# Antibody variants against a TPM domain-containing protein

Target, a TPM domain-containing protein from Flavobacteriaceae: MSGLRDYLTKADEEEIVLAITQAEKNTSGEIRVHVETTSKKAPYERAQEVFFELGIDKTTARNGVLFYICTNSKAFVILGDQGIDEKVKVDNFWEGTKELVINHFRQGLFKEGLIYGILKAGAQLKVHFPSTEENKNELPNEISKA

Starting antibody Fv, numbered sequentially along VH and along VL: VH: QVQLQESGPGLVKPSETLSLTCTVSGFSVGEDNWHWVRQAPGKGLEWLGVILRSGSTHYNTPFTSRLTISVDTSKNQFSLKLSSVTAADTAVYYCARLISSDGAHWGQGTLVTVSS VL: EIVLTQSPDFQSVTPKEKVTITCRASQSVYILLHWYQQKPDQSPKLLIKHISFLLSGIPSRFSGSGSGTDFTLTINSLEAEDAATYYCQQSFQFPYTFGQGTKLEIK

Predicted structure:
Amino acid sequence: MSGLRDYLTKADEEEIVLAITQAEKNTSGEIRVHVETTSKKAPYERAQEVFFELGIDKTTARNGVLFYICTNSKAFVILGDQGIDEKVKVDNFWEGTKELVINHFRQGLFKEGLIYGILKAGAQLKVHFPSTEENKNELPNEISKA
Amino acid sequence: QVQLQESGPGLVKPSETLSLTCTVSGFSVGEDNWHWVRQAPGKGLEWLGVILRSGSTHYNTPFTSRLTISVDTSKNQFSLKLSSVTAADTAVYYCARLISSDGAHWGQGTLVTVSS
Amino acid sequence: EIVLTQSPDFQSVTPKEKVTITCRASQSVYILLHWYQQKPDQSPKLLIKHISFLLSGIPSRFSGSGSGTDFTLTINSLEAEDAATYYCQQSFQFPYTFGQGTKLEIK
Repeated sequence: MSGLRDYLTKADEEEIVLAITQAEKNTSGEIRVHVETTSKKAPYERAQEVFFELGIDKTTARNGVLFYICTNSKAFVILGDQGIDEKVKVDNFWEGTKELVINHFRQGLFKEGLIYGILKAGAQLKVHFPSTEENKNELPNEISKA
Repeated sequence: QVQLQESGPGLVKPSETLSLTCTVSGFSVGEDNWHWVRQAPGKGLEWLGVILRSGSTHYNTPFTSRLTISVDTSKNQFSLKLSSVTAADTAVYYCARLISSDGAHWGQGTLVTVSS
Repeated sequence: EIVLTQSPDFQSVTPKEKVTITCRASQSVYILLHWYQQKPDQSPKLLIKHISFLLSGIPSRFSGSGSGTDFTLTINSLEAEDAATYYCQQSFQFPYTFGQGTKLEIK
């Protein structure tokens, strides 16, 4: 399965991983990206499965975030762990980031949408989970694929 | 390392088509998005349009009926055609790779004068 | 279409002074606001991307701040070489747009 190749080159993947590294630089929050071609389940349900399969719930501060993409259905979901919900106490924390990413996808800017969304999520996480030293990376930064 | 250079006629008659080419060095033109921006004498910057890596184009609203942007991968170039020009189209035309991981890359600009 | 409005249009400044240029967007552009410098007869030069990220080789006296719709470029202790026109630009959605420009001159 090579659904990522239809939307992202290897060079694009490297840029996205660099964006994750940059986004995590000033926060203890952790960001993972998962891209798959097809899913039999509703996007939110599938994103929840992936969240736990990748161990995103295993960060010390419960502040992991999943960017889930299904390319054939053009679905995009952001899921944050419960540590984020407890700190921010609002229902719409990710809405601006979702709008930013989806707007870029609609304009044909797939890589750019992911990069800018990741950087914005990092800035949002910094507000609530700041780091004053080099961040300890608790999750892999590589893009997960299925 | 990435370099862009505009080329084309500096003088175009009214009602004719303005045609410019941007030659890209140090990067494959097929691997990124490429923009045209212009600046009338003494005025500000005006974004004209972009061609995406996918081949899709987006044009600024006033130019949708007159502007064509295209890519020639065999020559590592992208081009602008602006039809039915008037004196209002007199400007310095820039080709650009806007906002990449390495920053931005602009050509040196070429003045195109629309005059009888 | 997203309109970017800069203020002031023109400013004459004494060297070593702090300079502030503002950019207001007609709707949120999130982090996708950038600042360019253009000297006479030259191509625009990107100074700052994504509100506050200073490009390599740009002097540290330049800084950017803001969020959403209100953005600021600051020159902390102006130098003579900073006489130029400055533009903000958004890359949130097509068509990309520039502010009308702010011309700085040295007194």

Every structure described here, and every gain, loss or lack of change, is computed rather than measured.

1. VL F92S is expected to hurt severely relative to the starting design, which remains the baseline. In CDR-L3, Phe92 lies against target Leu100 and Asn103, and its backbone hydrogen-bonds to Asn103 and Gln107. The mutant cannot be placed reliably on the target. Serine keeps the same backbone groups, so the likely cause is the loss of nonpolar bulk.

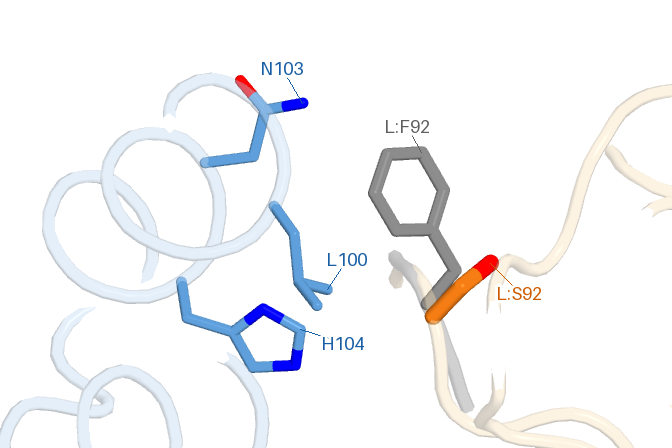
VL F92S beside target Leu100, Asn103 and His104, with the old side chain gray, the new one orange and target residues blue. The close-ups each come from a single predicted structure, whose polar contacts are dashed; the text follows the consensus of the predictions, so the two can differ.

2. VL F92M is expected to help, and the mutant becomes the baseline. Methionine preserves the packing against target Leu100 and Asn103 and the backbone bond to Asn103, though not the one to Gln107. Its flexible, unbranched side chain may follow this helical surface more closely than a rigid ring.

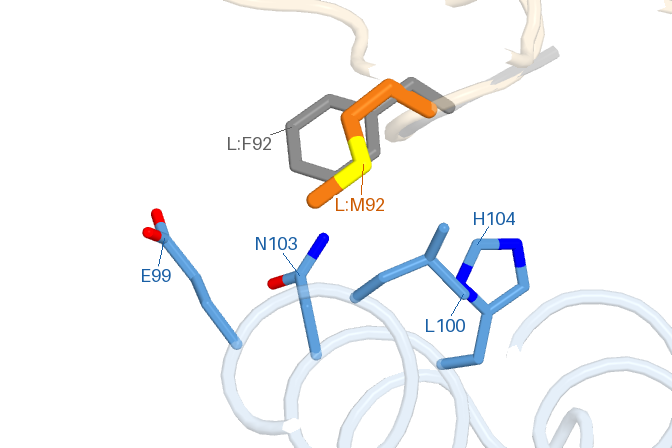
VL F92M with target Glu99, Leu100, Asn103 and His104.

3. Combining VH R53I with VL I31Y/F53L is expected to hurt greatly, and no dependable binding geometry emerges. In the baseline, VH Arg53 forms a salt bridge with target Asp12, VL Ile31 only grazes the target, and VL Phe53 makes no lasting contact. Loss of the salt bridge is a plausible cause, but the substitutions are not separated.

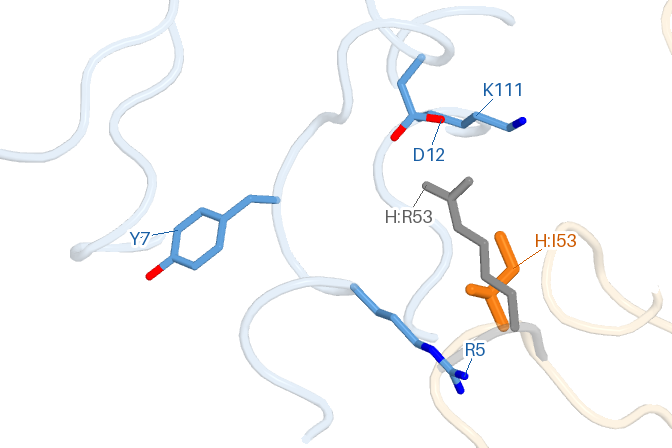
VH R53I, overlaid on the baseline pose, near target Arg5, Tyr7, Asp12 and Lys111.

4. VH S101D with VL Y30F is expected to hurt. VL Tyr30 rests against target Gly96, Glu99, Leu100 and Lys120 and hydrogen-bonds to Glu99. Phenylalanine, lacking the hydroxyl, meets target Leu119 instead as the antibody shifts, and other contacts lapse, including the bond from VH Asn33 to target Glu112. The hydroxyl may hold the alignment, although VH Asp101 could also be repelled by target Glu15, which the serine lightly touches.

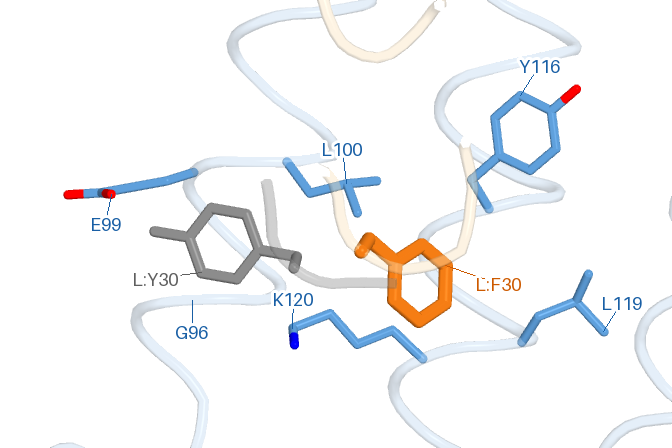
VL Y30F among target Gly96, Glu99, Leu100, Leu119 and Lys120.

5. The pair VH N33D and VL Y30S is expected to hurt badly, leaving the antibody's placement uncertain. Aspartate would put a negative charge beside target Glu112, the hydrogen-bond partner of VH Asn33. Serine is probably too short to replace the packing of VL Tyr30 or its bond to target Glu99. Either could account for the loss.

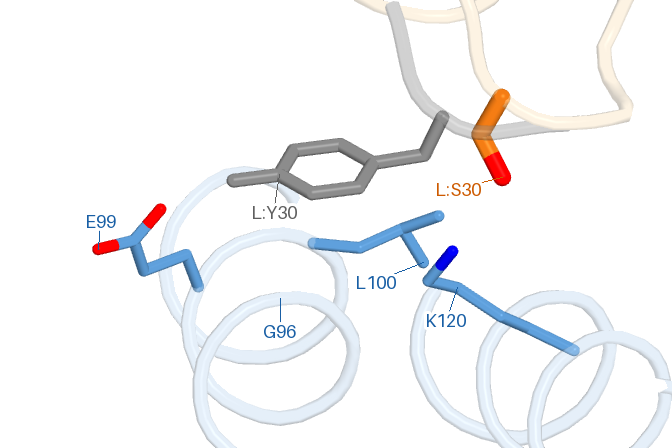
VL Y30S with target Gly96, Glu99, Leu100 and Lys120.

6. VH N33S together with VL M92F/Q93N is expected to hurt. VL gains hydrogen bonds, from the Phe92 backbone to target Gln107 and from Asn93 to target Asn103. VH Ser33, however, gives up the bond to target Glu112 and merely brushes Leu109. The added bonds apparently do not repay that loss, the removal of methionine, or both.

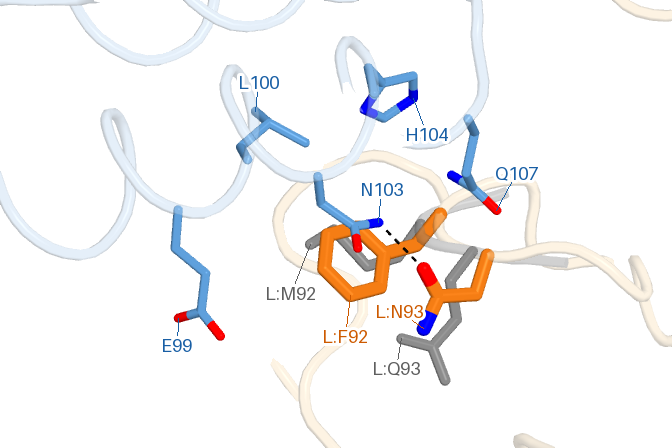
VL M92F/Q93N near target Leu100, Asn103, His104 and Gln107.

7. VH S28P with VL S91Q is expected to help, and both substitutions enter the baseline. VH position 28 has no persistent target contact with either residue. VL Gln91 retains a faint contact with target His104 and adds another with Tyr116. These contacts hardly explain the gain, though proline might stiffen CDR-H1.

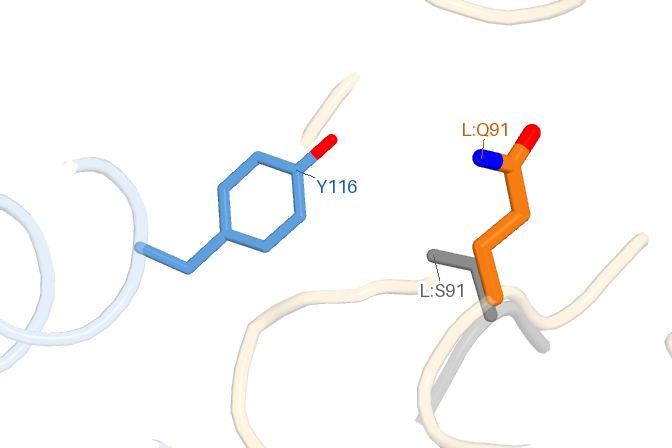
VL S91Q beside target Tyr116.

8. On its own, VL M92F is expected to hurt. Both side chains cover target Leu100 and Asn103, and phenylalanine adds a backbone bond to Gln107. Elsewhere, VH Leu52 loses its packing with target Leu109, as does VL Tyr30 with target Leu100. In this setting the ring seems to fit at the expense of other nonpolar contacts.

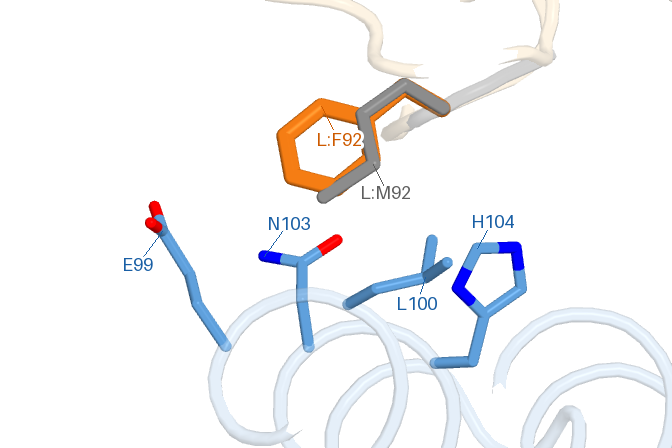
VL M92F with target Glu99, Leu100, Asn103 and His104.

9. The substitution VH N33Y is expected to hurt. Tyrosine still hydrogen-bonds to target Glu112 and adds packing against Leu109 and Glu112, so the contacts do not account for the result. Accommodating a large ring where a compact amide suffices may carry a cost.

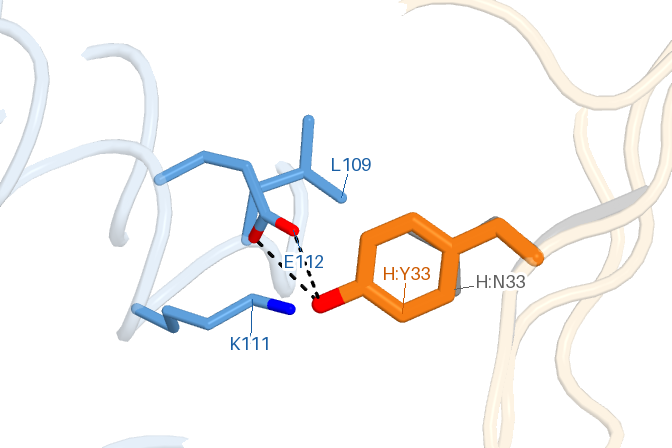
VH N33Y beside target Leu109, Lys111 and Glu112.

10. Introducing VH R53H/H58T and VL Y30N is expected to hurt. In CDR-H2, His53 lacks the salt bridge to target Asp12, Thr58 lacks histidine's packing and hydrogen bond with target Gln107, and Leu52 loses its hold on target Leu109. There are gains: VL Asn30 bonds to target Lys120 and the Gly96 backbone in place of Glu99, and VH Asp32 pairs with target Lys111. These appear too little to offset the losses.

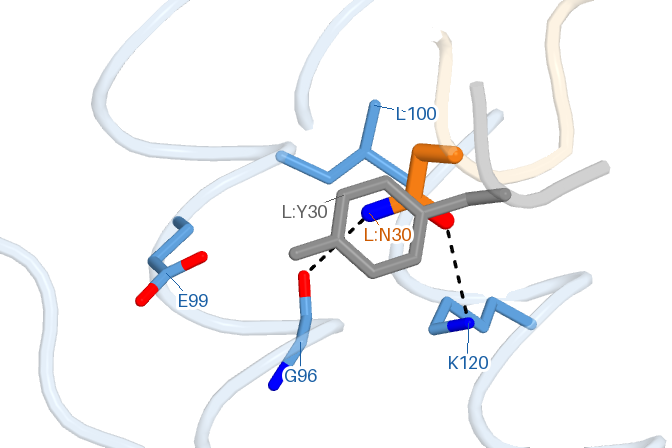
VL Y30N among target Gly96, Glu99, Leu100 and Lys120.

11. VL M92I is expected to hurt sharply. Isoleucine leaves target Leu100 and Asn103 and only skims His104 and Tyr116. The antibody shifts, and packing is lost between VH Leu52 and target Leu109 and between VL Tyr30 and target Glu99. Since isoleucine and methionine are both nonpolar and similar in size, branching next to the backbone is the probable difficulty.

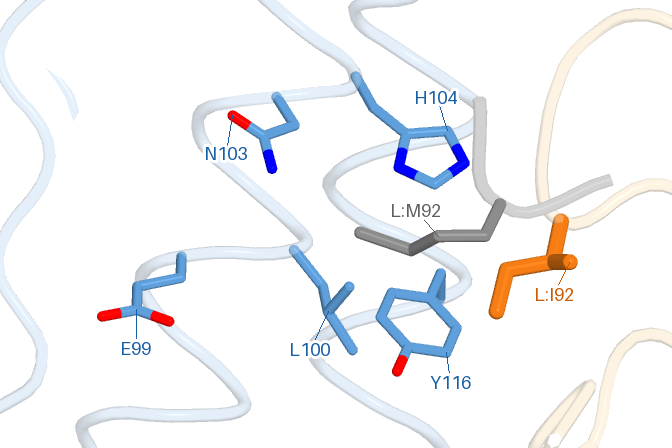
VL M92I with target Leu100, Asn103, His104 and Tyr116.

12. VH S101F plus VL L32Y/F94A is expected to hurt heavily, and the mutant yields no trustworthy complex. In the baseline, VL Leu32 sits against target Leu100 and Tyr116, where tyrosine may be too large. VL Phe94 covers target Gln107 and Leu109, which alanine could scarcely do. VH Phe101 also adds bulk near target Glu15, so no single substitution can be blamed.

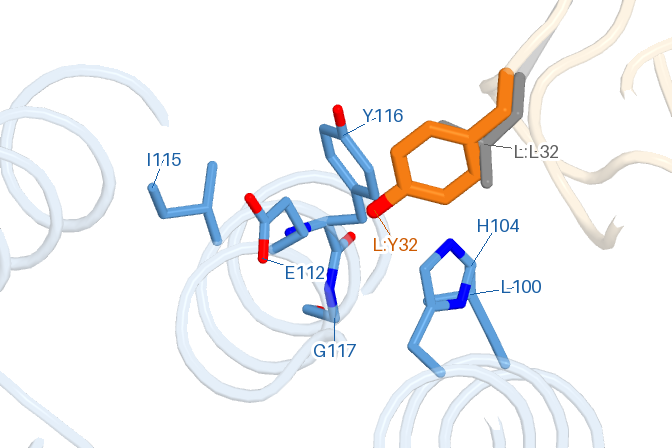
VL L32Y, overlaid on the baseline pose, near target Leu100, His104, Glu112 and Tyr116.

13. VL I31F/F53T/M92F is expected to help, and all three substitutions are carried forward. VL position 31 exchanges contact with target Leu119 for aromatic packing against Tyr116, while Thr53 drops a marginal contact with target Gln22. VL Phe92 keeps the packing on target Leu100 and Asn103 and adds the backbone bond to Gln107. VL Leu32 and His50 lose their packing with target Leu100 and Tyr116, respectively. Because M92F alone is unfavorable, the gain presumably depends on its companions, with Phe31 a plausible but unproven contributor.

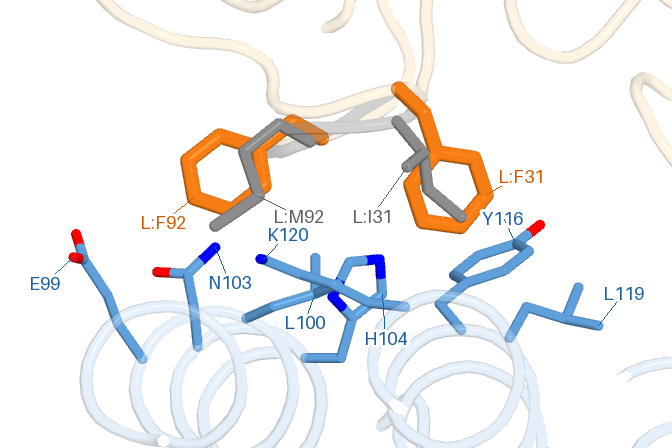
VL I31F/M92F among target Leu100, Asn103, Tyr116 and Leu119.

14. VL F92Y is expected to make little difference, so the baseline keeps phenylalanine. Tyrosine retains the existing contacts, reaches target His104 and adds a backbone bond to Asn103, while VL Tyr30 loses its packing with target Leu100. These changes may roughly cancel.

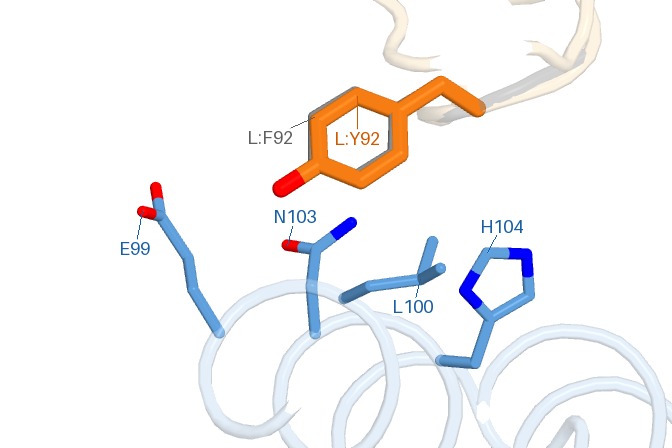
VL F92Y with target Glu99, Leu100, Asn103 and His104.

15. VH R53L is expected to hurt. The salt bridge to target Asp12 disappears, and leucine settles against target Asp6, Tyr7 and Leu8 with the antibody in a different orientation. This suggests that arginine's charge pairing helps position the antibody and outweighs any repulsion from nearby target Lys111.

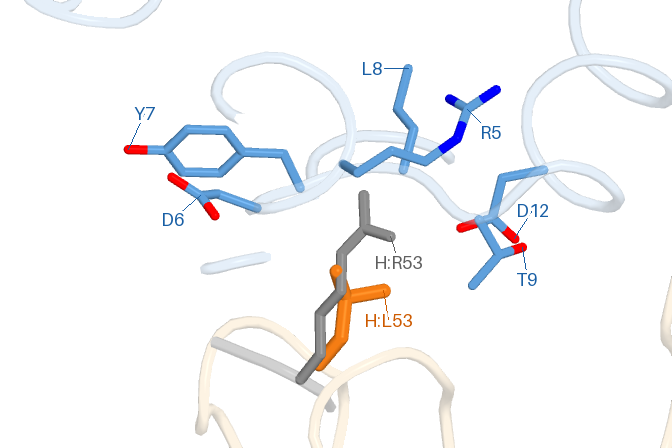
VH R53L, with the baseline antibody overlaid on the new pose, near target Asp6, Tyr7, Leu8 and Asp12.

16. The substitution VL F94S is expected to hurt. Phe94 lies against target Gln107 and Leu109 and bonds to Gln107 through its backbone, whereas serine keeps no stable contact. The ring probably both buries surface and holds the backbone where it can bond.

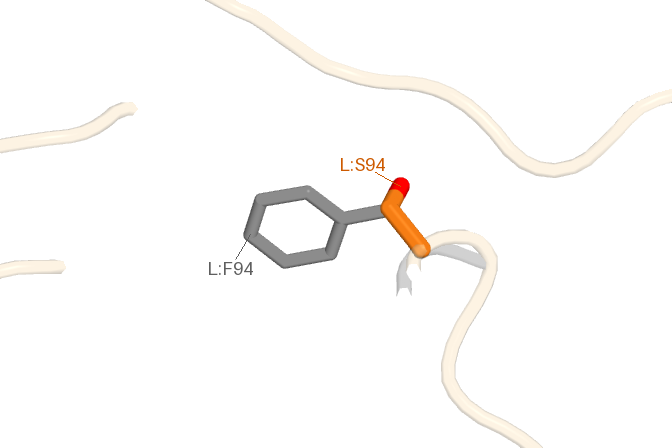
VL F94S, with the baseline antibody overlaid on the new pose and no target residue near enough to draw.

The best design overall is mutant 13, which is predicted to be far better than the start. It carries VH S28P and VL I31F/F53T/S91Q, with VL position 92 back at its original phenylalanine.

Final sequence: VH: QVQLQESGPGLVKPSETLSLTCTVSGFPVGEDNWHWVRQAPGKGLEWLGVILRSGSTHYNTPFTSRLTISVDTSKNQFSLKLSSVTAADTAVYYCARLISSDGAHWGQGTLVTVSS VL: EIVLTQSPDFQSVTPKEKVTITCRASQSVYFLLHWYQQKPDQSPKLLIKHISTLLSGIPSRFSGSGSGTDFTLTINSLEAEDAATYYCQQQFQFPYTFGQGTKLEIK

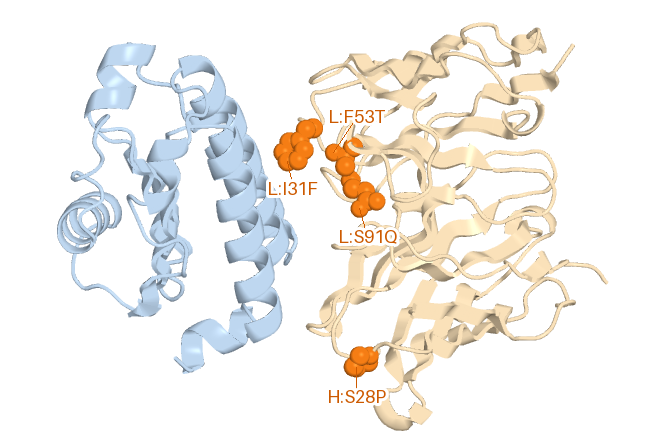
The final complex, with the target pale blue, the antibody pale orange and side chains that differ from the start as orange spheres.

The predictions favor a binder that lays nonpolar and aromatic VL side chains across the target's helical surface. Tyr30 supplies packing and a hydrogen bond to target Glu99, Phe31 and Leu32 meet target Tyr116, and Phe94 covers target Gln107 and Leu109. Against target Leu100 and Asn103, VL position 92 suits methionine or an aromatic ring. Methionine leads phenylalanine in direct comparisons but is untested alongside Phe31 and Thr53, where tyrosine and phenylalanine are about equal.

From VH, the predictions favor specific polar partners: a neutral amide at position 33 for target Glu112, arginine at 53 for target Asp12 and, less certainly, histidine at 58 for target Gln107. VH Leu52 adds packing against target Gly108 and Leu109.

The clearest choices to avoid are serine at VL 92 or 94, isoleucine at VL 92, tyrosine at VH 33 and leucine at VH 53. Every mutant lacking VL Tyr30 also fares worse, though each carries other substitutions. Extra contacts alone do not assure better predicted binding, so each substitution is best judged by its effect on the whole interface.